# Antibody Fv contacts with a MIP18 family-like domain-containing protein

Target, a MIP18 family-like domain-containing protein: MAKVTEEQVREALTDVIDPEIGLNVVDLGLVYRCEVDEEGVVEVDMTLTALGCPLGDQIVSQAKQAIERLDGVKEARVRLVWNPPWRPDMMSERARMLLGF

Starting Fv: VH: EVQLVESGGGLVKPGGSLRLSCAASGFTFSKYAMHWVRQTPEKRLEWVATISGISGITYFPDSVKGRFTISRDNAKNSLYLQMNSLRAEDTAVYYCARDEIEGLGSTFGVMGVWGQGTTVTVSS VL: DIVMTQTPLSLSVTPGQPASISCKSSQRPPHSLVKSLVNWYLQKPGQSPQLLIYYNSNRASGVPDRFSGSGSGTDFTLKISRVEAEDVGVYYCMQSLNFPITFGGGTKVEIK

The two are predicted to dock like this:
Amino acid sequence: MAKVTEEQVREALTDVIDPEIGLNVVDLGLVYRCEVDEEGVVEVDMTLTALGCPLGDQIVSQAKQAIERLDGVKEARVRLVWNPPWRPDMMSERARMLLGF
Amino acid sequence: EVQLVESGGGLVKPGGSLRLSCAASGFTFSKYAMHWVRQTPEKRLEWVATISGISGITYFPDSVKGRFTISRDNAKNSLYLQMNSLRAEDTAVYYCARDEIEGLGSTFGVMGVWGQGTTVTVSS
Amino acid sequence: DIVMTQTPLSLSVTPGQPASISCKSSQRPPHSLVKSLVNWYLQKPGQSPQLLIYYNSNRASGVPDRFSGSGSGTDFTLKISRVEAEDVGVYYCMQSLNFPITFGGGTKVEIK
Repeated sequence: MAKVTEEQVREALTDVIDPEIGLNVVDLGLVYRCEVDEEGVVEVDMTLTALGCPLGDQIVSQAKQAIERLDGVKEARVRLVWNPPWRPDMMSERARMLLGF
Repeated sequence: EVQLVESGGGLVKPGGSLRLSCAASGFTFSKYAMHWVRQTPEKRLEWVATISGISGITYFPDSVKGRFTISRDNAKNSLYLQMNSLRAEDTAVYYCARDEIEGLGSTFGVMGVWGQGTTVTVSS
Repeated sequence: DIVMTQTPLSLSVTPGQPASISCKSSQRPPHSLVKSLVNWYLQKPGQSPQLLIYYNSNRASGVPDRFSGSGSGTDFTLKISRVEAEDVGVYYCMQSLNFPITFGGGTKVEIK
């Protein structure tokens, strides 16, 4: 069975949009850690651009769905983390250009 | 040539169901998020649904959430809208549209390619 | 939801003259780092909408340079420097960065 890669997981996560910004969580720099084990368990630490975002649970649920739909994934474990606090310089270059930074 | 063609519109009674299709050609369908946008008889445009390309993540406004389902079959280059519990206010021309930004993981609604539309009329 | 209000509702223009359409959003984006970004569409008579301008000021492929977009904050403008007969139709603004996606009510442009 072909193992899922971190690159494939990150590509799937580009489907997950922060609905208050309209950009995907990968380009926003919200994915802090992404690890895939030998059994196909994927662990993701991600954050949000602001504390208290009411859509955090939705974003986490959609991230879990996006990863678990990949072939070779047994389970996705997605958790919100707040350290380090998110900063705009964590965004991809193209996201900074789109948003004017 | 990039092309989107909608079908499946018609006359339906309130409470009924209808399934719309959108056939895509001329581009790599699975790389693009797709949208449904409707135009009311008053000519107002309303966003109805979005589905992402890779993992099929879906988004809806509150006005149709729970009644409408969006889906895609990437092997058939086809987009679908299942509309249930239809109401008079759902009467509109329904367009499918392609999000313009391949591989960016989308912005909501830079809709650069539109189909010709299919008409849904909900009436007694 | 962000309401997009367009003015004027209709516009009658002598060929070759400029036209300007305003679009105002009901609020700024809630996130301090996000600006409202507006897209513009034209629907010619009997046709589906077509993209003219995305992210306030970028012309879509094939759109003539007589079309320009600008704006910031809550105020956005589409300008046509010299209106031609083929520019007739209904113009819509749309905000694309805030859920749910919302459109303006439309501005009809006619030739006098």

Binder residues are marked HC (heavy chain) or LC (light chain), and unmarked residues belong to the target. Numbering is sequential along each chain.

At the start, CDR-H2 meets helical residues Asp15, Gln62, Ala66 and Arg69. Both chains touch the loop bearing Ile17, Pro19, Glu20 and Ile21, while CDR-H3 reaches Arg94 and CDR-L2 reaches Leu98.

All structures and all gains or losses in binding are computed predictions, untested by experiment. Each round is compared with its parent, the best design so far.

## Heavy-chain loops around Asp15 and Arg94

Round 1, HC Ile54→Leu + HC Thr58→Ala + HC Leu104→Thr + LC Val34→Leu, comes out behind in the prediction. In the parent, HC Ile54 lies against Glu11, Ala12 and Asp15, HC Leu104 against Arg94, and LC Val34 against Ile21. The variant cannot be placed reliably, so the cause is unclear.

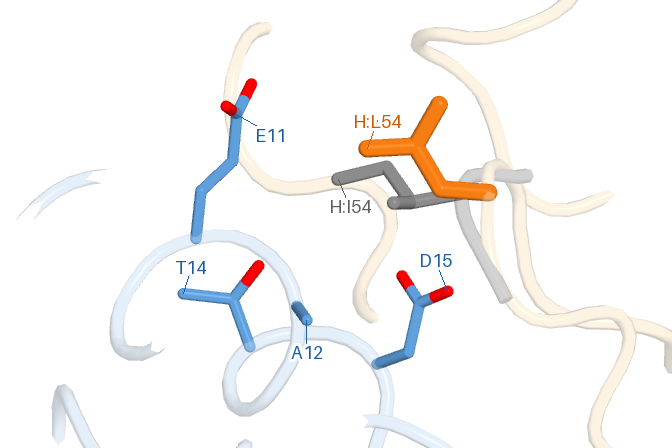
HC Ile54→Leu near Glu11, Ala12 and Asp15, with the old side chain gray, the new one orange and target residues blue. In every panel, a dashed line is a polar contact in that particular model; the description keeps to bonds found in a majority of the models.

Round 2, HC Ile54→Gly + HC Leu104→Pro + HC Gly109→Ile, also falls behind. It replaces packing side chains and adds bulk at HC 109, which has no lasting target contact. No dependable model shows which change matters.

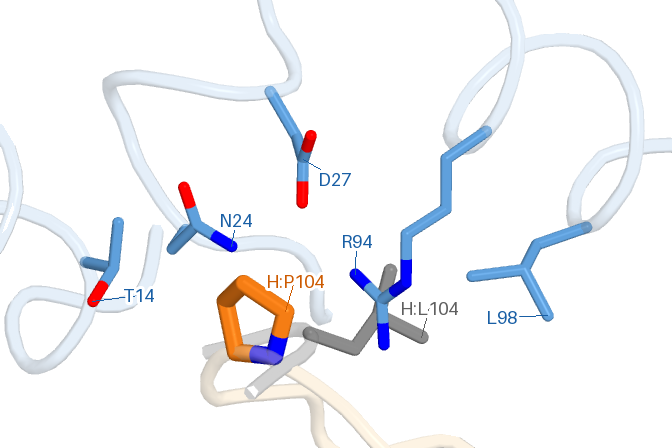
HC Leu104→Pro near Asn24, Asp27 and Arg94.

In round 3, HC Gly53→Ala + HC Leu104→Asp trails the parent. Trading the leucine on Arg94 for a carboxylate might bring repulsion from nearby Asp27, but the variant's placement is uncertain.

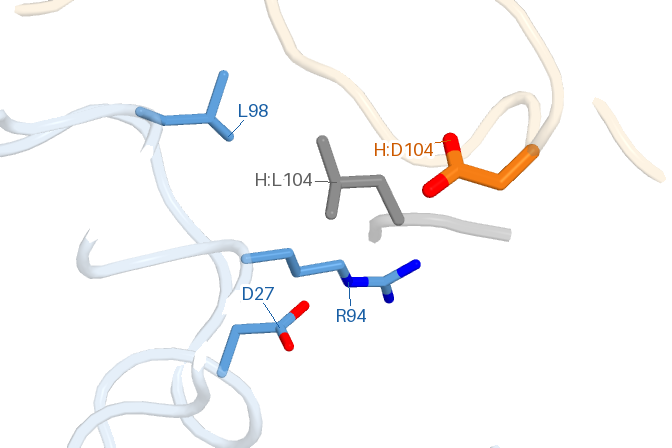
HC Leu104→Asp, laid onto the parent's pose, near Asp27 and Arg94.

Round 4, HC Ser52→Met + HC Gly103→Tyr + HC Leu104→Pro, comes out ahead in the prediction and becomes the parent. HC Met52 gives up serine's hydrogen bond to Asp15 but extends its packing to Ile17, and HC Ser55 now supplies such a bond. HC Pro104 only grazes the target, yet HC Gly105 and HC Ser106 gain hydrogen bonds to Asn24 and Arg94, respectively, perhaps because the loop resettles. HC Tyr103 makes no stable contact, and no change can be credited alone.

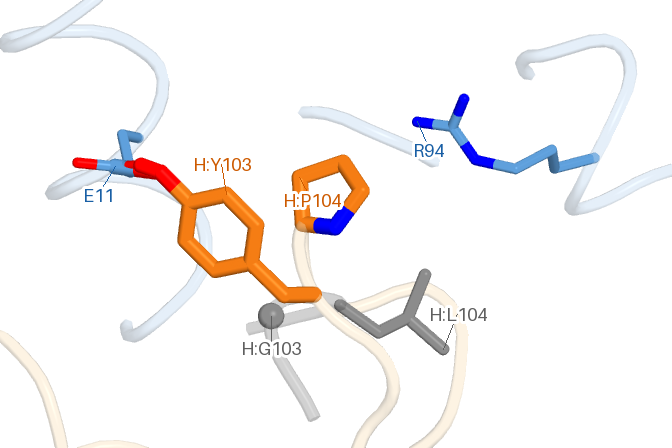
HC Leu104→Pro + HC Gly103→Tyr with Glu11 and Arg94, the old binder laid onto the new pose.

Round 5, HC Met52→Arg + HC Ser55→Tyr, lands far behind. No reliable pose emerges. HC Ser55 normally fits against Asp15 and Ala66, where an aromatic ring may be too large.

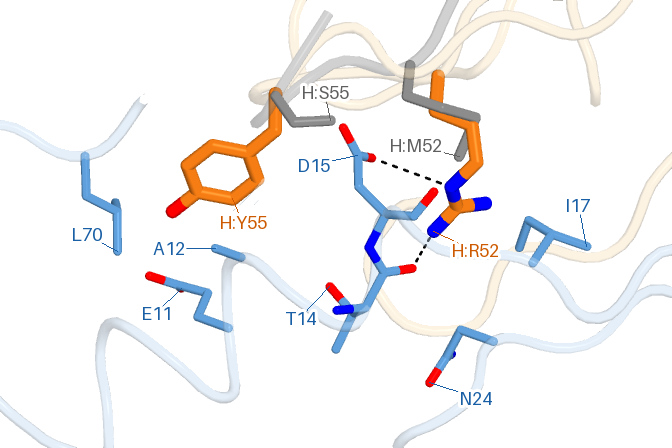
HC Ser55→Tyr + HC Met52→Arg near Asp15, Ile17 and Leu70.

The prediction puts round 6, HC Ile54→Leu + HC Tyr59→Phe, behind. HC Leu54 loses the packing on Glu11 and Ala12. HC Phe59 still touches Ile17 but lacks the hydroxyl that bonds to the backbone of Asp15 and Ile17. Either loss could contribute.

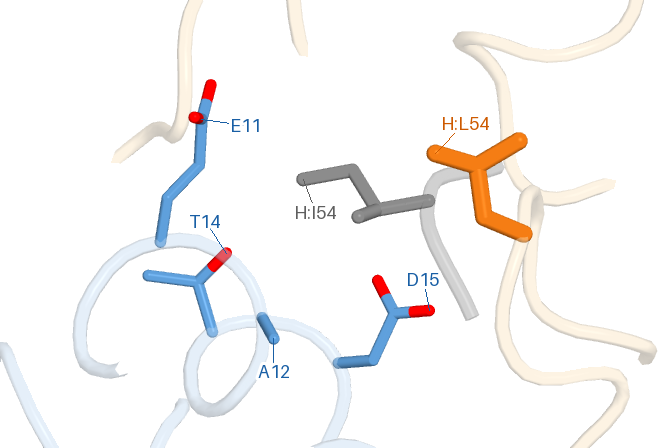
HC Ile54→Leu beside Glu11, Ala12 and Asp15.

Round 7, HC Ile54→Tyr + HC Phe108→Met, comes out about level and is not kept. HC Tyr54 retains the backbone bond to Asp15 and shifts its packing to Leu70, while HC Met108 loses Ile17. New contacts, including a bond from HC Tyr59 to Gln62, may offset the losses.

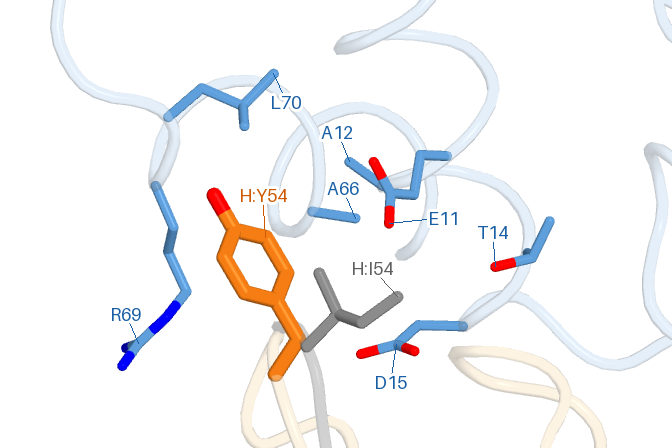
HC Ile54→Tyr near Asp15, Arg69 and Leu70.

## Light-chain loops around Glu20 and Leu98

Round 8, LC Tyr55→Met + LC Ser96→Tyr, is predicted to fall behind. LC Met55 still rests on Leu98, and LC Tyr96 finds no steady partner. CDR-H3 loses its bonds to Asn24 and Arg94, suggesting an indirect cost.

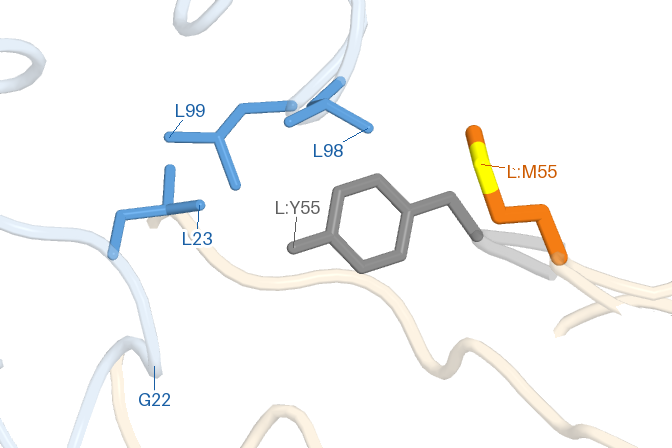
LC Tyr55→Met near Leu23, Leu98 and Leu99.

In round 9, LC Leu37→Tyr + LC Asn98→Trp + LC Phe99→Ile roughly ties with the parent, which stays. LC Ile99 preserves the packing on Ile17 and Pro19, so a ring seems dispensable there. LC Tyr37 loses Leu23 and Leu99, and LC Trp98 loses the bond to Glu20. The contacts do not explain why these losses are tolerated.

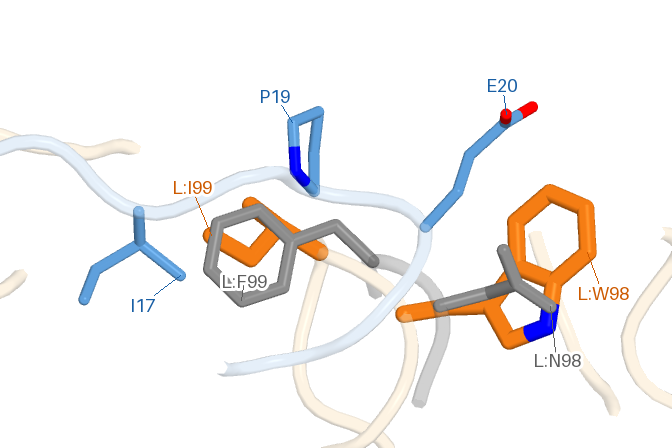
LC Phe99→Ile + LC Asn98→Trp beside Ile17, Pro19 and Glu20.

Round 10, LC Ser96→Gly + LC Leu97→Arg, comes out behind. Like the leucine, LC Arg97 bonds to the backbone of Ile21 and Gly22. However, heavy-chain contacts with Arg69, Ala66 and Asn24 are lost, which may outweigh new packing on Leu23.

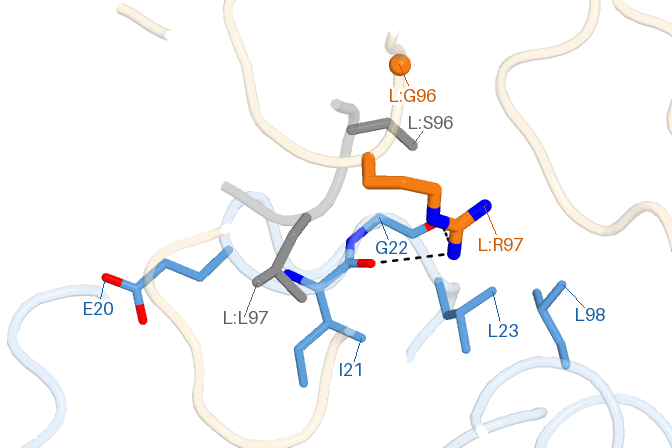
LC Leu97→Arg + LC Ser96→Gly near Ile21, Gly22 and Leu23.

## Both chains across the helices and the Glu20 loop

Round 11, HC Ile57→Pro + HC Ser106→Ile + LC Leu37→Asn, falls far behind in the prediction. HC Pro57 touches Asp15 in place of Val16 and Ala66, and polar LC Asn37 leaves Leu23 and Leu99. HC Ile106 adds packing but cannot make serine's bond to Arg94. Lost hydrophobic contact at HC 57 and LC 37 is one plausible cause.

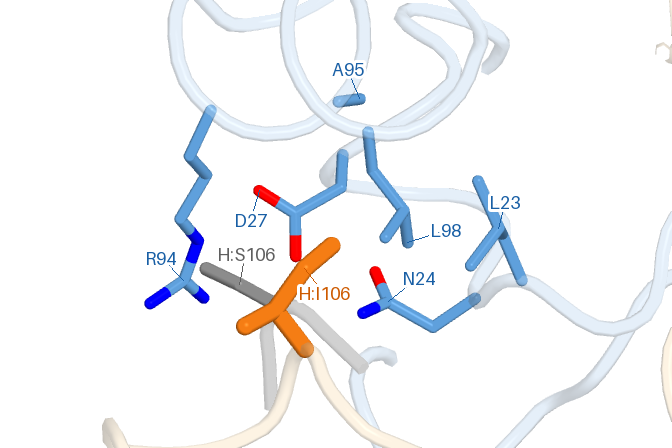
HC Ser106→Ile near Asp27, Arg94 and Ala95.

Round 12, HC Gly56→Lys + HC Tyr59→Asn + LC Leu33→Lys, likewise comes out far behind. In the parent, these positions bond to Arg69, cover Ile17 and touch Pro88, respectively. Polar replacements may suit the hydrophobic patches poorly, though there is no trustworthy pose to check.

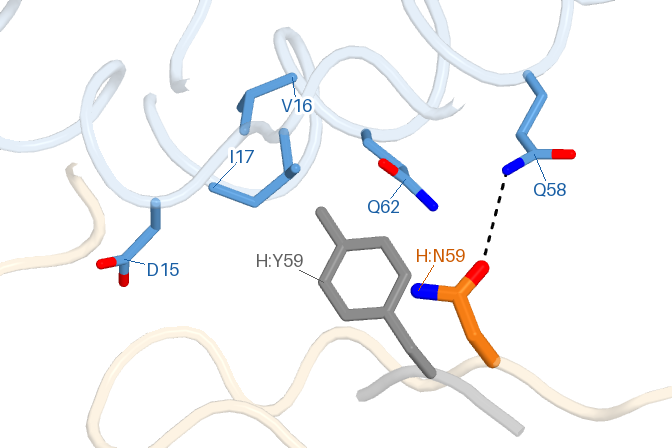
HC Tyr59→Asn near Asp15, Ile17 and Gln62.

In round 13, HC Met52→Ser + HC Tyr103→Gly + HC Pro104→Phe ends up behind. HC Ser52 recovers its bond to Asp15 but loses Ile17, and HC Phe104 merely brushes Asp27 and Arg94. The CDR-H3 bonds gained in round 4 disappear, consistent with their having helped.

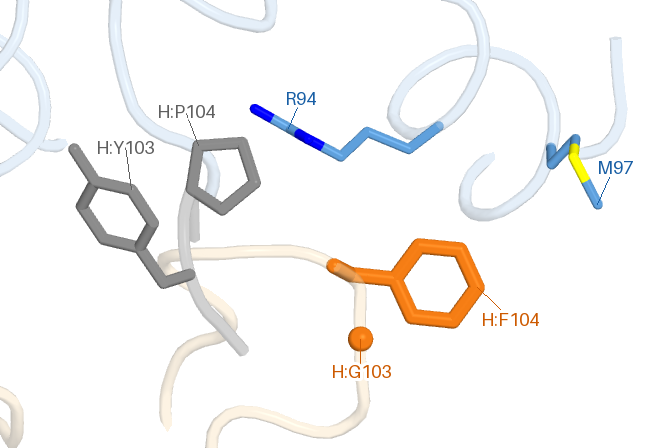
HC Pro104→Phe + HC Tyr103→Gly with Arg94 and Met97, the old binder laid onto the new pose.

The prediction places round 14, HC Met52→Asp + HC Gly105→Ala + HC Ser106→Thr + LC Asn98→Asp, far behind. The variant has no convincing placement. In the parent's geometry its new carboxylates would face Asp15 and Glu20, so charge repulsion is a reasonable inference.

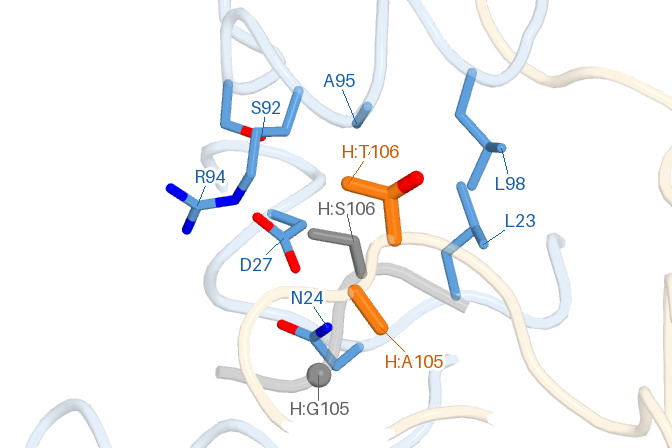
HC Ser106→Thr + HC Gly105→Ala, laid onto the parent's pose, near Asn24 and Arg94.

Round 15, HC Gly105→Ser + LC Asn98→Arg, comes out ahead, and both changes are carried forward. Where asparagine bonds to the backbone of Glu20, LC Arg98 forms a salt bridge with its side chain. HC Ser105 loses the backbone bond to Asn24, so charge pairing is the likelier source of the predicted gain, although it is not tested alone.

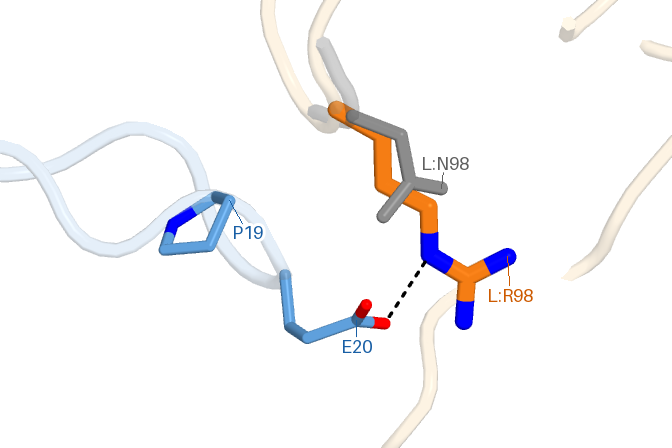
LC Asn98→Arg beside Pro19 and Glu20.

Round 16, HC Gly53→Lys + HC Ile54→Gly + HC Thr107→Val + LC Pro100→Gln, moves far ahead in the prediction and becomes the parent. Where glycine hardly reaches the target, HC Lys53 forms a salt bridge with Asp15 and a hydrogen bond to Thr14. HC Gly54 sheds its packing but keeps the backbone bond to Asp15. HC Val107 stays on Leu98, and LC Gln100 makes no lasting contact.

The pose also shifts: the CDR-H2 backbone gains bonds to Gln65, and HC Tyr59 leaves Ile17 and bonds to Gln62. Lysine is a plausible driver. HC Gly54 also appears in round 2, which falls behind, so any benefit from it may depend on context.

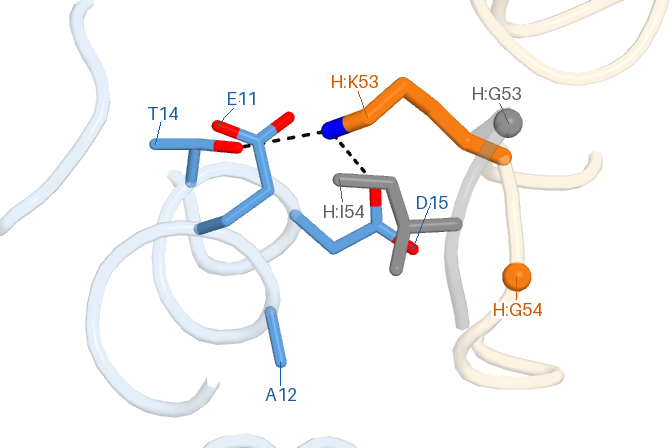
HC Ile54→Gly + HC Gly53→Lys near Glu11, Thr14 and Asp15.

Round 17, HC Met52→Ser + HC Lys53→Gly + HC Pro104→Leu + HC Val107→Thr, drops far behind. Restoring these starting residues shifts the pose and removes the Asp15 salt bridge, the Thr14 bond and their packing on Ile17 and Leu98. HC Leu104 regains Arg94, apparently too little to compensate.

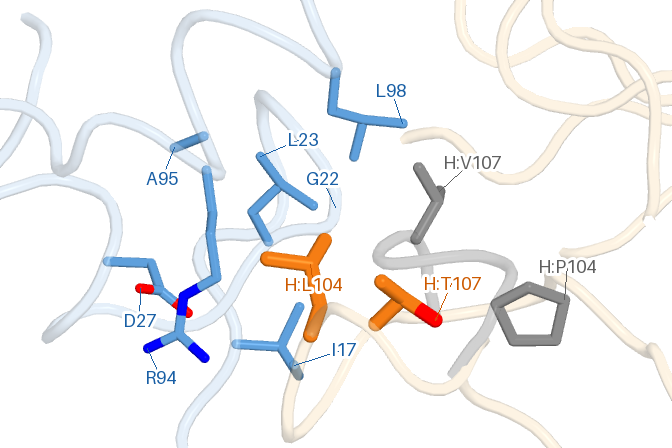
HC Val107→Thr + HC Pro104→Leu near Leu23, Arg94 and Leu98.

In round 18, HC Ser55→Asp + LC Leu33→Asp comes out far behind. HC Asp55 loses the bonds to Asp15, Gln65 and Arg69, and neighboring backbone bonds go too, possibly through repulsion from Asp15. LC Asp33 keeps Pro88 but loses Trp86 and Phe101, aromatic partners better suited to leucine.

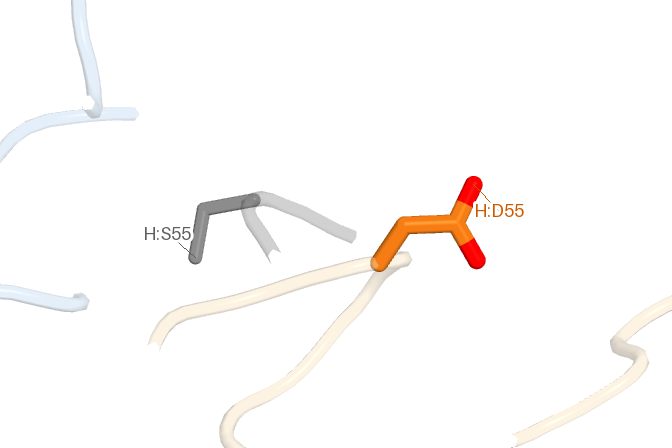
HC Ser55→Asp, with the old binder laid onto the new pose.

## The whole interface

The best design is that of round 16, which includes the changes from rounds 4 and 15 and is predicted to be far ahead of the start.

Final Fv: VH: EVQLVESGGGLVKPGGSLRLSCAASGFTFSKYAMHWVRQTPEKRLEWVATIMKGSGITYFPDSVKGRFTISRDNAKNSLYLQMNSLRAEDTAVYYCARDEIEYPSSVFGVMGVWGQGTTVTVSS VL: DIVMTQTPLSLSVTPGQPASISCKSSQRPPHSLVKSLVNWYLQKPGQSPQLLIYYNSNRASGVPDRFSGSGSGTDFTLKISRVEAEDVGVYYCMQSLRFQITFGGGTKVEIK

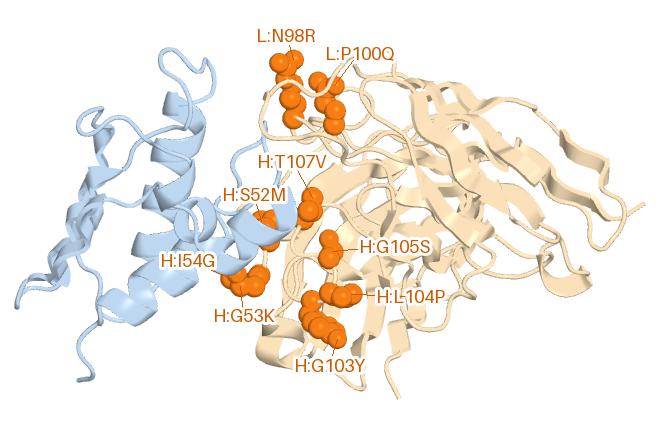
The final complex, with the target pale blue, the binder pale orange and side chains that differ from the start as orange spheres.

The predictions favor positive side chains facing the target's acids: HC Lys53 at Asp15 and LC Arg98 at Glu20. Beside that lysine, they favor small residues at HC 54–56, whose backbone bonds to Asp15, Gln65 and Arg69. Hydroxyls suit HC Tyr59 at Gln62 and HC Ser106 at Arg94.

Hydrophobic side chains are favored at HC 52, HC 108 and LC 99 around Ile17, at HC 107 and LC 55 on Leu98, and at LC 33 against Trp86, Pro88 and Phe101.

The predictions disfavor carboxylates facing Asp15 or Glu20, bulk at HC 55, proline at HC 57 and charge at LC 33. Because every round combines changes, each preference remains an inference.